Target, a DUF2835 domain-containing protein from Colwelliaceae: MKYYFSLYISREDFMPYYTGRVSTVVTRATNGQRVQFPAMYLRKFMTNSGVKGHFCLETDNNKFISLEKI

Starting nanobody (VHH), the binder: QVQLVESGGGLVQAGGSLRLSCTASGRTIEEYNVAWFRQAPGKERDRVSAIGTLPDDIWYHDSVKGRFTISRDNAKNTVYLQMNSLKPEDTAVYYCAAEPPILSSGSDEYDYWGQGTQVTVSS

The predicted pose of the binder on its target:
Amino acid sequence: MKYYFSLYISREDFMPYYTGRVSTVVTRATNGQRVQFPAMYLRKFMTNSGVKGHFCLETDNNKFISLEKI
Amino acid sequence: QVQLVESGGGLVQAGGSLRLSCTASGRTIEEYNVAWFRQAPGKERDRVSAIGTLPDDIWYHDSVKGRFTISRDNAKNTVYLQMNSLKPEDTAVYYCAAEPPILSSGSDEYDYWGQGTQVTVSS
Repeated sequence: MKYYFSLYISREDFMPYYTGRVSTVVTRATNGQRVQFPAMYLRKFMTNSGVKGHFCLETDNNKFISLEKI
Repeated sequence: QVQLVESGGGLVQAGGSLRLSCTASGRTIEEYNVAWFRQAPGKERDRVSAIGTLPDDIWYHDSVKGRFTISRDNAKNTVYLQMNSLKPEDTAVYYCAAEPPILSSGSDEYDYWGQGTQVTVSS
């Protein structure tokens, strides 16, 4: 199952997720569904501007498969 | 902290057009996902259209696709819903709602809601 969403989060606002203080991300996919996945998979996308982009989350039976920046 | 005010509703004949505005104060709307909902009497509130924090992250419910256009103007701190080819079935109170891009766990409700604006489409 694939879920699409976009994020634009400042470096400051993302810091708890980057440092591991908060271990999961919850966001709303474009279709209106809330999706939840481990924050660790967004860390590689952080820059000096924070996290910005379009993403595709893939799951199988509610289990994480992959997170891609598209 | 974010306050939303809708405007632009009214009475219009079928086939007509209206443009709704959702203007924010407190914080910039640029940082928020924004959605339009509508609720007719006796019915559940339905998500009509949404725009994410990136301007090309746009969604439409199938019942309005091709007739409604959502847009944002961050300089005016406003999200618009252009409604064309209106039908009596579009009659409802329209609400804008906003949420941050990363959500609190628990509730499925948007964080901030406007007061609503009535749209009435006569046949």

The site comprised target strands bearing Ser6 to Ile9, Thr24 to Arg28, Arg34 and Lys52 to His54, together with helical Asp13, Phe14 and Tyr17. Initially, the binder's CDR2 lay against target Ser6, Tyr8 and His54, while CDR3 reached from Ile9 to Arg28 and Arg34. Numbering runs sequentially along each chain and follows no antibody scheme.

All structures and effects described here were computed, and none was confirmed by experiment. Each step applied binder mutations to the current lead, the best design so far, and was compared with it.

## Step 1: I102S

Binder Ile102, in CDR3, packed against target Ile9, Phe14, Tyr17 and Val25. With I102S, computed binding went down sharply, and no reliable complex emerged. A small polar serine probably could not cover this hydrophobic patch.

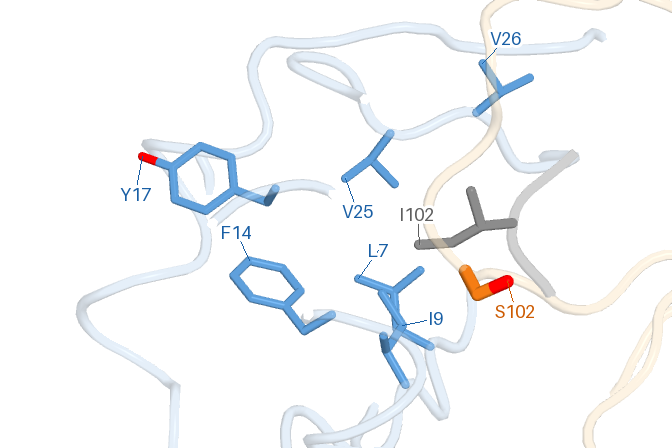
I102S beside target Ile9, Phe14, Tyr17 and Val25, with the old side chain gray, the new one orange and target residues blue. Throughout, dashed lines are the polar contacts of just the one model drawn; the discussion ignores those that don't recur across predictions.

## Step 2: P101I + D108E

In CDR3, Pro101 rested on target Ile9 and made a backbone hydrogen bond to Thr27, while Asp108 formed a salt bridge with target Arg28. P101I + D108E ranked worse. The binding geometry became uncertain, and although either bulkier side chain might have disturbed the loop, their effects could not be separated.

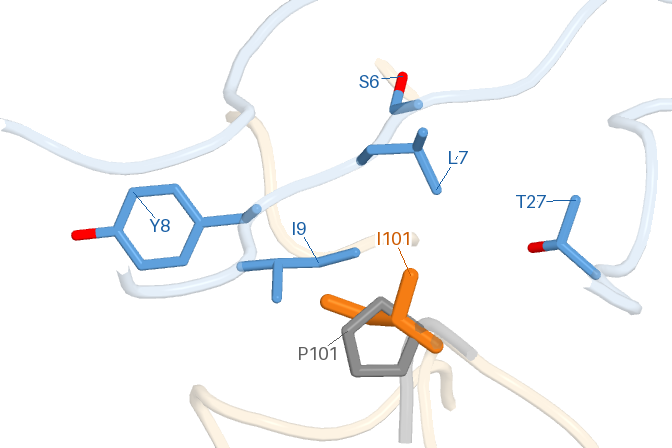
P101I near target Ile9 and Thr27.

## Step 3: L103K

CDR3 Leu103 paired its backbone with target Val26 and packed against Val26, Thr27, Arg28 and Arg34. Predicted binding was stronger with L103K, which became the current lead. Lysine kept the backbone bond but gave up the packing. Meanwhile, binder Ile102 reached target Leu7, Ser104 switched its hydrogen bond from target Arg34 to Tyr17, and Asp108 gained a salt bridge with target Arg34. The benefit may have come from this resettling of the loop.

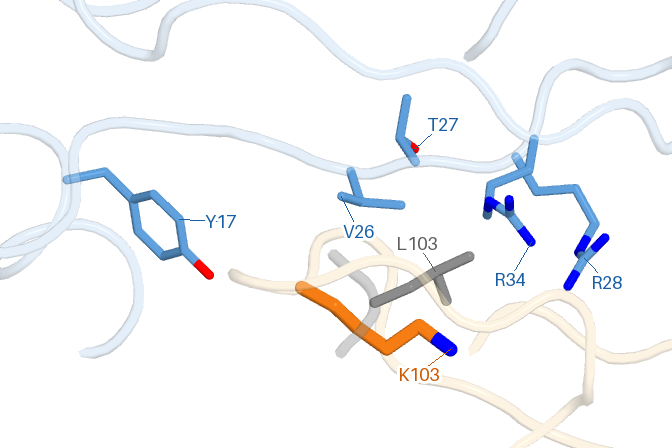
L103K near target Val26, Arg28 and Arg34.

## Step 4: S104G

Ser104, in CDR3, lay against target Tyr17 and hydrogen-bonded to it through the backbone. S104G was predicted to be advantageous and was carried forward. Glycine retained the bond, and binder Leu54 gained contact with target Leu7. Extra backbone freedom plausibly let the loop sit more comfortably.

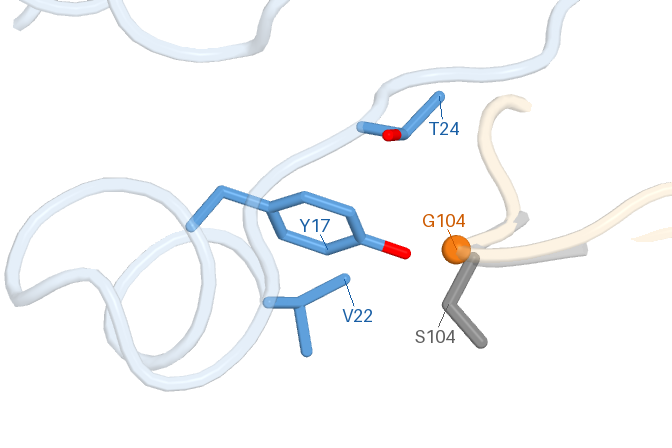
S104G beside target Tyr17.

## Step 5: D57N + I58T

In CDR2, Asp57 touched target Ser6, and Ile58 had no persistent target contact. The predicted effect of D57N + I58T was negative. Asn57 still touched Ser6 and Thr58 remained unengaged, but binder Trp59 lost target Thr30, and framework Arg47 approached target Arg28. That meeting of positive charges may have contributed.

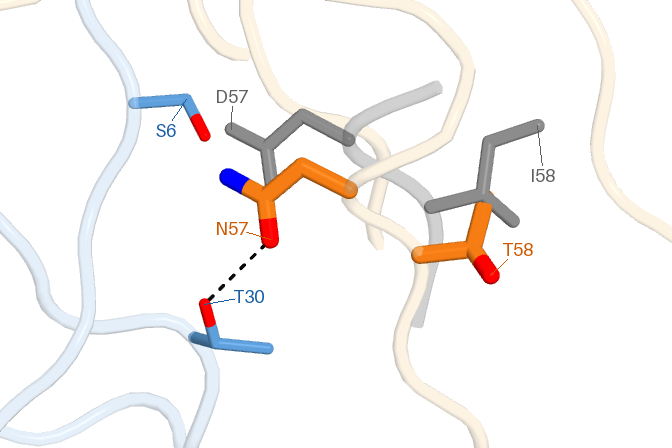
D57N + I58T with target Ser6 and Thr30.

## Step 6: P101D + G104Y

Pro101 contacted target Ile9 and Thr27, and the backbone of Gly104 bonded to target Tyr17. P101D + G104Y ranked far worse. Asp101 added a hydrogen bond to the target Tyr8 backbone, while Tyr104 packed on target Tyr17 and Val22 but lost the backbone bond. Placing a charge against target Leu7 and Ile9, or restricting the loop at 104, could have outweighed the new contacts.

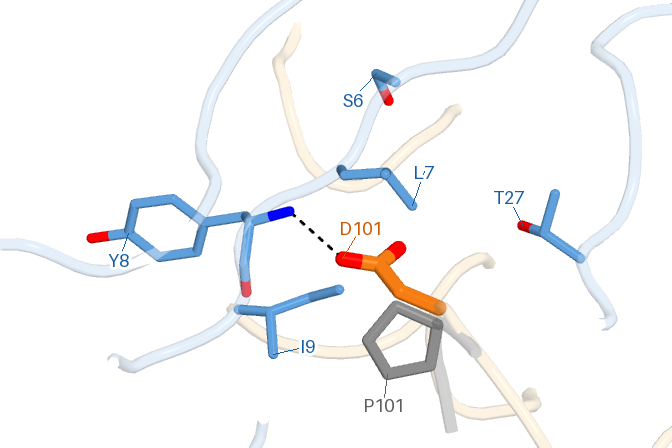
P101D near target Leu7, Tyr8 and Ile9.

## Step 7: D57N

Asp57, which touched target Ser6, was now changed alone. Computed binding went down with D57N, even though asparagine kept that contact and added a hydrogen bond to target Thr30. The contacts did not explain the decline, but D57N alone could have accounted for the result of step 5.

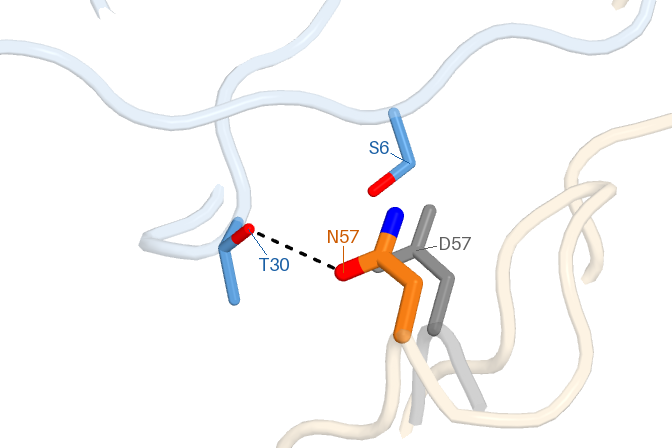
D57N near target Ser6 and Thr30.

## Step 8: K103I

Lys103 met the target through its backbone bond with Val26. K103I was predicted to be highly damaging, and the binder could not be placed with confidence. Since both leucine and lysine had been accommodated, isoleucine's branching next to the backbone may have been the obstacle.

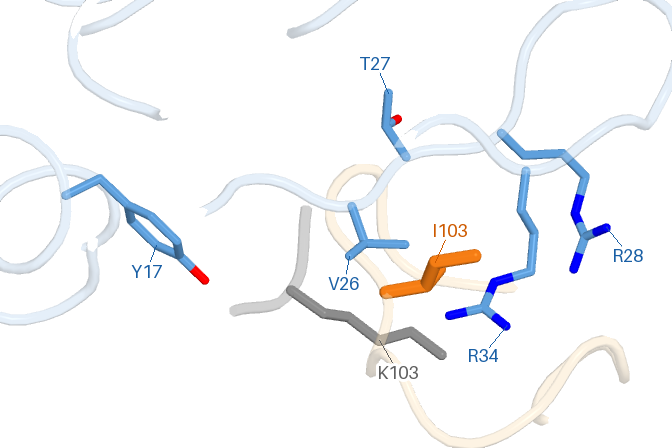
K103I near target Val26, Thr27 and Arg28.

## Step 9: T53E + D108E

CDR2 Thr53 hydrogen-bonded to the target Tyr8 backbone, and Asp108 held its salt bridge with target Arg28. Predicted binding was much weaker for T53E + D108E. Both interactions disappeared, although Glu53 bonded to target Ser6 and Glu108 kept a backbone bond to Arg28. The longer side chains probably overshot partners that the shorter ones had reached.

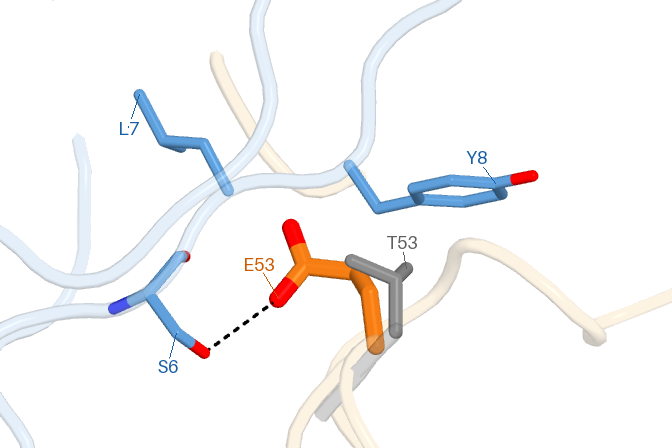
T53E beside target Ser6, Leu7 and Tyr8.

## Step 10: G106Y

Gly106, in CDR3, only grazed target Arg34. G106Y was predicted to be tolerated, with essentially no change, and was not adopted. The ring packed on Arg34, suggesting that this position had room for bulk but little to gain from it.

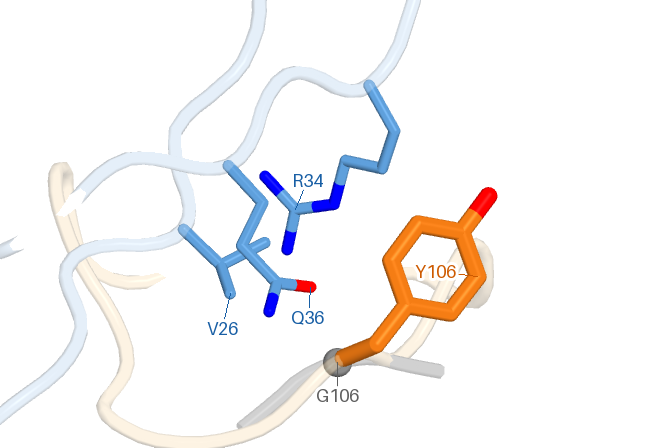
G106Y near target Arg34.

## Step 11: P101R

Pro101 sat against target Ile9, with its backbone bonded to Thr27. P101R alone sent computed binding steeply down and left no dependable pose. A long, charged side chain was probably unsuited to this close, nonpolar contact.

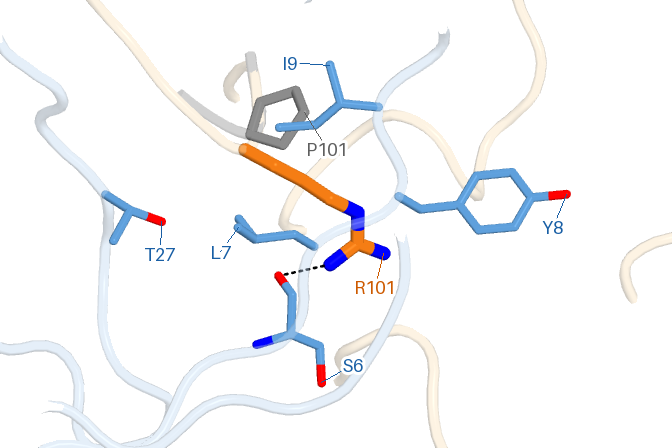
P101R near target Ile9 and Thr27.

## Step 12: W59Y + E99D

CDR2 Trp59 packed on target Thr30, and CDR3 Glu99 both packed and formed a salt bridge with target Arg28. W59Y + E99D ranked worse. Tyr59 scarcely reached Thr30, Asp99 kept the salt bridge without the packing, and binder Tyr110 lost a hydrogen bond to Arg28. Together, the smaller side chains apparently loosened this edge of the interface.

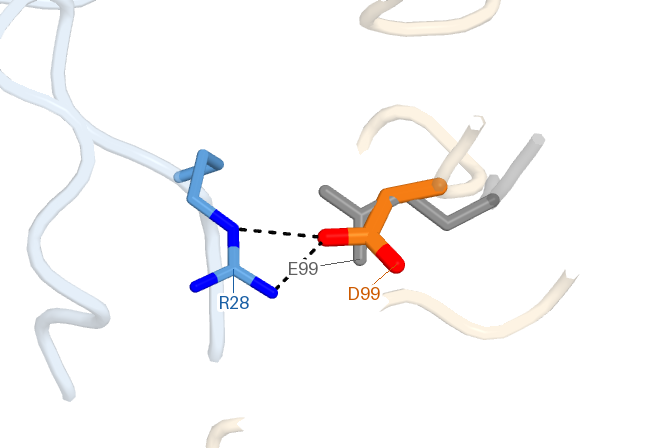
E99D beside target Arg28.

## Step 13: L54Y

Leu54, in CDR2, nestled among target Ser6, Leu7, Tyr8, Lys52, Gly53 and His54. The predicted effect of L54Y was negative. Tyrosine lost contact with Leu7 and Lys52, so a flat ring seemed to fit this surface less well than leucine.

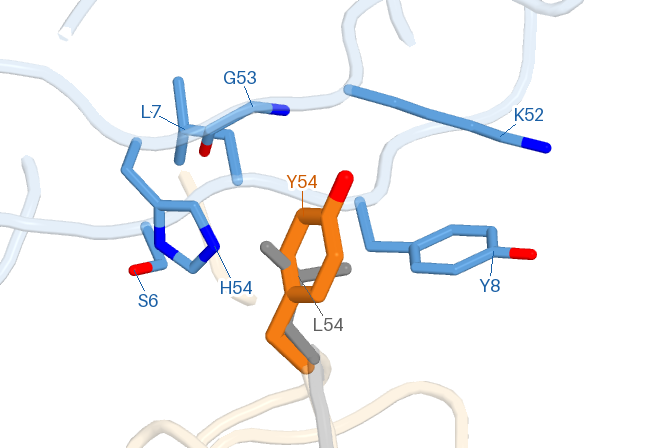
L54Y among target Ser6, Leu7, Tyr8, Lys52 and His54.

## Step 14: L54W + G106D

Leu54 occupied that same surface, and Gly106 lay at the fringe of target Arg34. With L54W + G106D, predicted binding was far weaker. Trp54 bonded to target His54 and Asp106 formed a salt bridge with Arg34, but Trp54 missed target Leu7 and binder Asp56 lost its own bond to His54. Crowding by the ring would agree with step 13, though Asp106 may have shared responsibility.

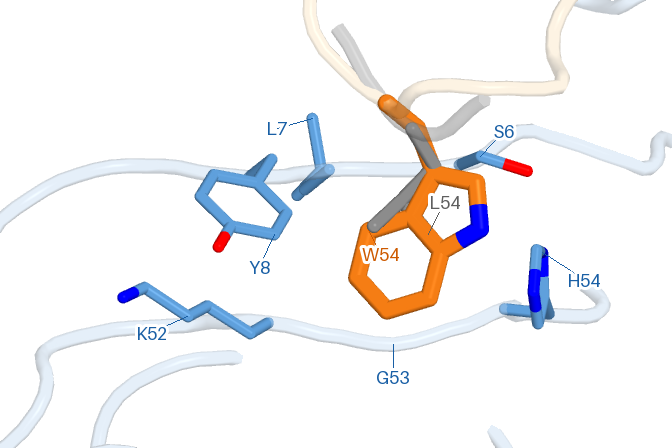
L54W among target Ser6, Tyr8, Lys52 and His54.

## Step 15: D56Q

CDR2 Asp56 hydrogen-bonded to target His54. D56Q was predicted to be severely damaging. Glutamine preserved the bond and added packing, but binder Leu54 came away from target Leu7 and Tyr8. The added length may have displaced CDR2, and the lost charge may also have mattered.

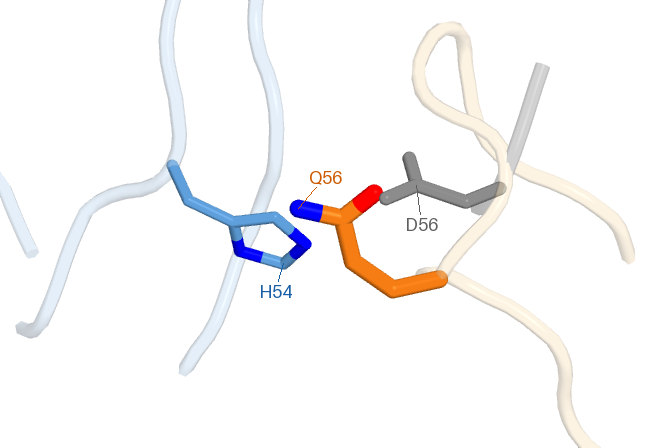
D56Q beside target His54.

## Step 16: E99R + I102E

Glu99 paired with target Arg28, and Ile102 covered target Leu7, Ile9, Phe14, Tyr17 and Val25. E99R + I102E ranked far worse and yielded no trustworthy complex. Either change could have sufficed, as one would set arginine against arginine and the other would put a charge on the hydrophobic patch.

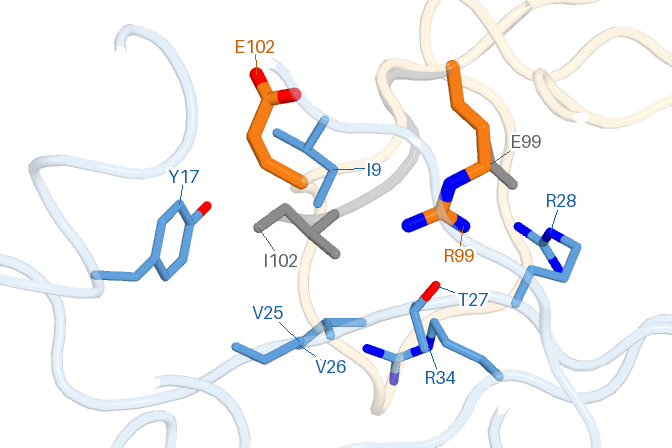
E99R + I102E laid onto the earlier design's pose, near target Ile9, Tyr17, Val25 and Arg28.

## Step 17: D57N + P101A

Asp57 touched target Ser6, while Pro101 contacted target Ile9 and Thr27. Computed binding went up greatly with D57N + P101A, and the pair entered the current lead.

The binder shifted on the target. Ala101 stayed on Ile9 and paired its backbone with target Val26, Asn57 bonded to target Thr27 and the backbones of Ser6 and Arg28, and binder Glu31 reached target Ser10. Unlike proline, alanine has a backbone NH to donate, and it is smaller than the other replacements tried at 101, which may have permitted the new pairing. D57N alone had been unfavorable and P101A was never tested alone, so the gain could be assigned only to the pair.

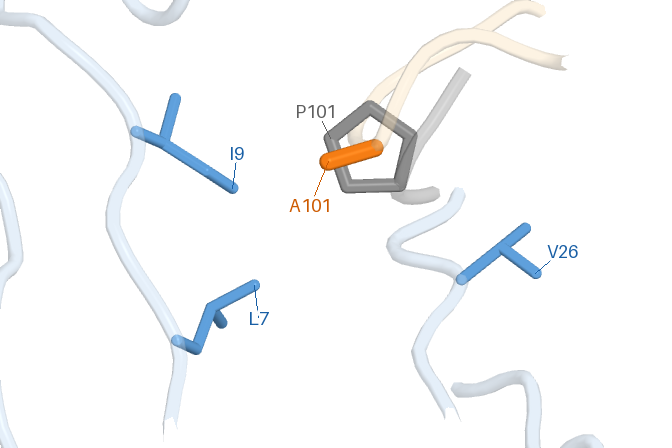
P101A near target Leu7, Ile9 and Val26, with the old binder laid onto the new pose.

## Step 18: E31S + I58T

CDR1 Glu31 packed on target Tyr8 and bonded to Ser10, but lay close to the like charge of target Asp13. Ile58 still lacked a lasting contact. E31S + I58T was predicted to be advantageous, and both mutations were kept. Ser31 retained the Ser10 bonds and added one to Asp13, while Thr58 stayed clear of the target. Exchanging repulsion for a hydrogen bond was the likeliest explanation, although neither mutation was isolated.

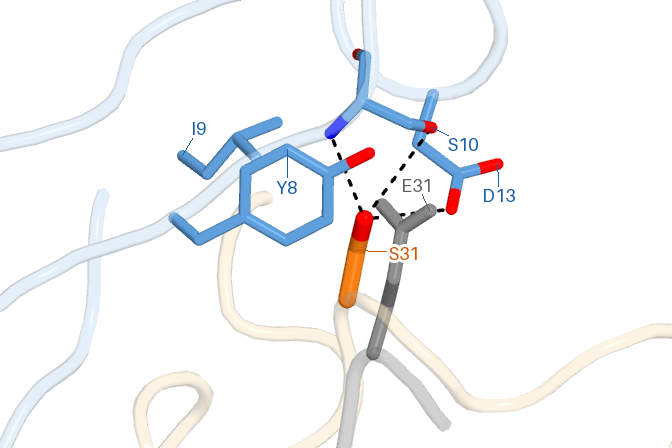
E31S near target Tyr8, Ser10 and Asp13.

## Step 19: T53I + D56N

Thr53 packed on target Tyr8 and bonded to its backbone, while Asp56 bonded to target Ser6 and His54. Predicted binding was much weaker with T53I + D56N. Ile53 merely brushed Ser6 and Tyr8, Asn56 disengaged, and binder Ser31 lost target Ser10. Removing the hydroxyl and the carboxylate together probably released CDR2's polar anchors.

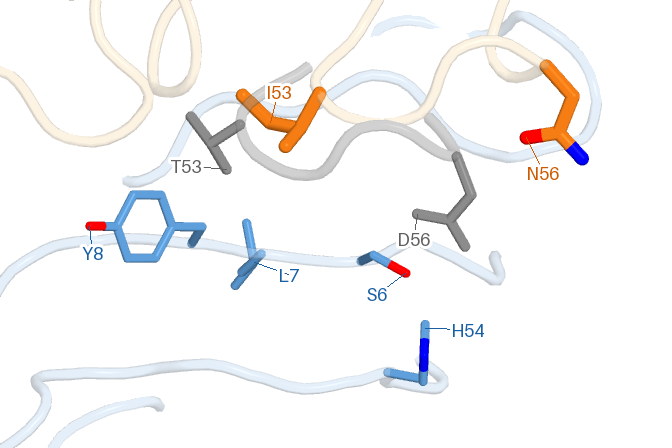
T53I + D56N near target Ser6, Tyr8 and His54.

## Final design

The best design came from step 18 and carried E31S + D57N + I58T + P101A + L103K + S104G. It ranked far better than the start, with a confidently predicted interface.

Final sequence: QVQLVESGGGLVQAGGSLRLSCTASGRTIESYNVAWFRQAPGKERDRVSAIGTLPDNTWYHDSVKGRFTISRDNAKNTVYLQMNSLKPEDTAVYYCAAEPAIKGSGSDEYDYWGQGTQVTVSS

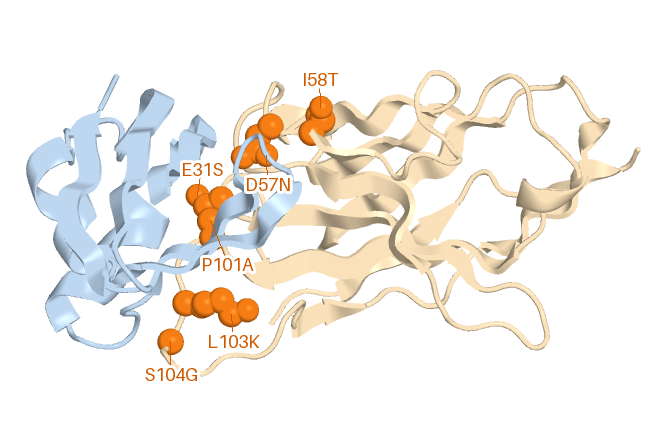
The final complex, with the target pale blue, the binder pale orange and side chains that differ from the start as orange spheres.

## What the target wants from a binder

The predictions favored a hydrophobic anchor at binder position 102, where isoleucine finally met target Ile9, Phe14, Val22 and Ala39. On either side, Ala101 and Lys103 paired their backbones with the target stretch from Ser23 to Val26, and glycine was preferred at 104. In CDR2, the favored set was leucine at 54 against target Leu7 and Tyr8, with short polar residues around it: Thr53 for the target Tyr8 backbone, Asp56 for target Ser6 and His54, and Asn57 only in company with Ala101. A small, neutral hydrogen-bonding residue at 31 appeared to suit target Ser10 and Asp13, and the retained Glu99 ended up paired with target Arg34.

The predictions argued against polar residues at 102, bulk or charge at 101, isoleucine at 103, aromatic rings at 54, and longer side chains at 53, 56 or 108, although several of these were tested only in pairs. Added contacts often accompanied weaker computed binding when existing anchors were disturbed.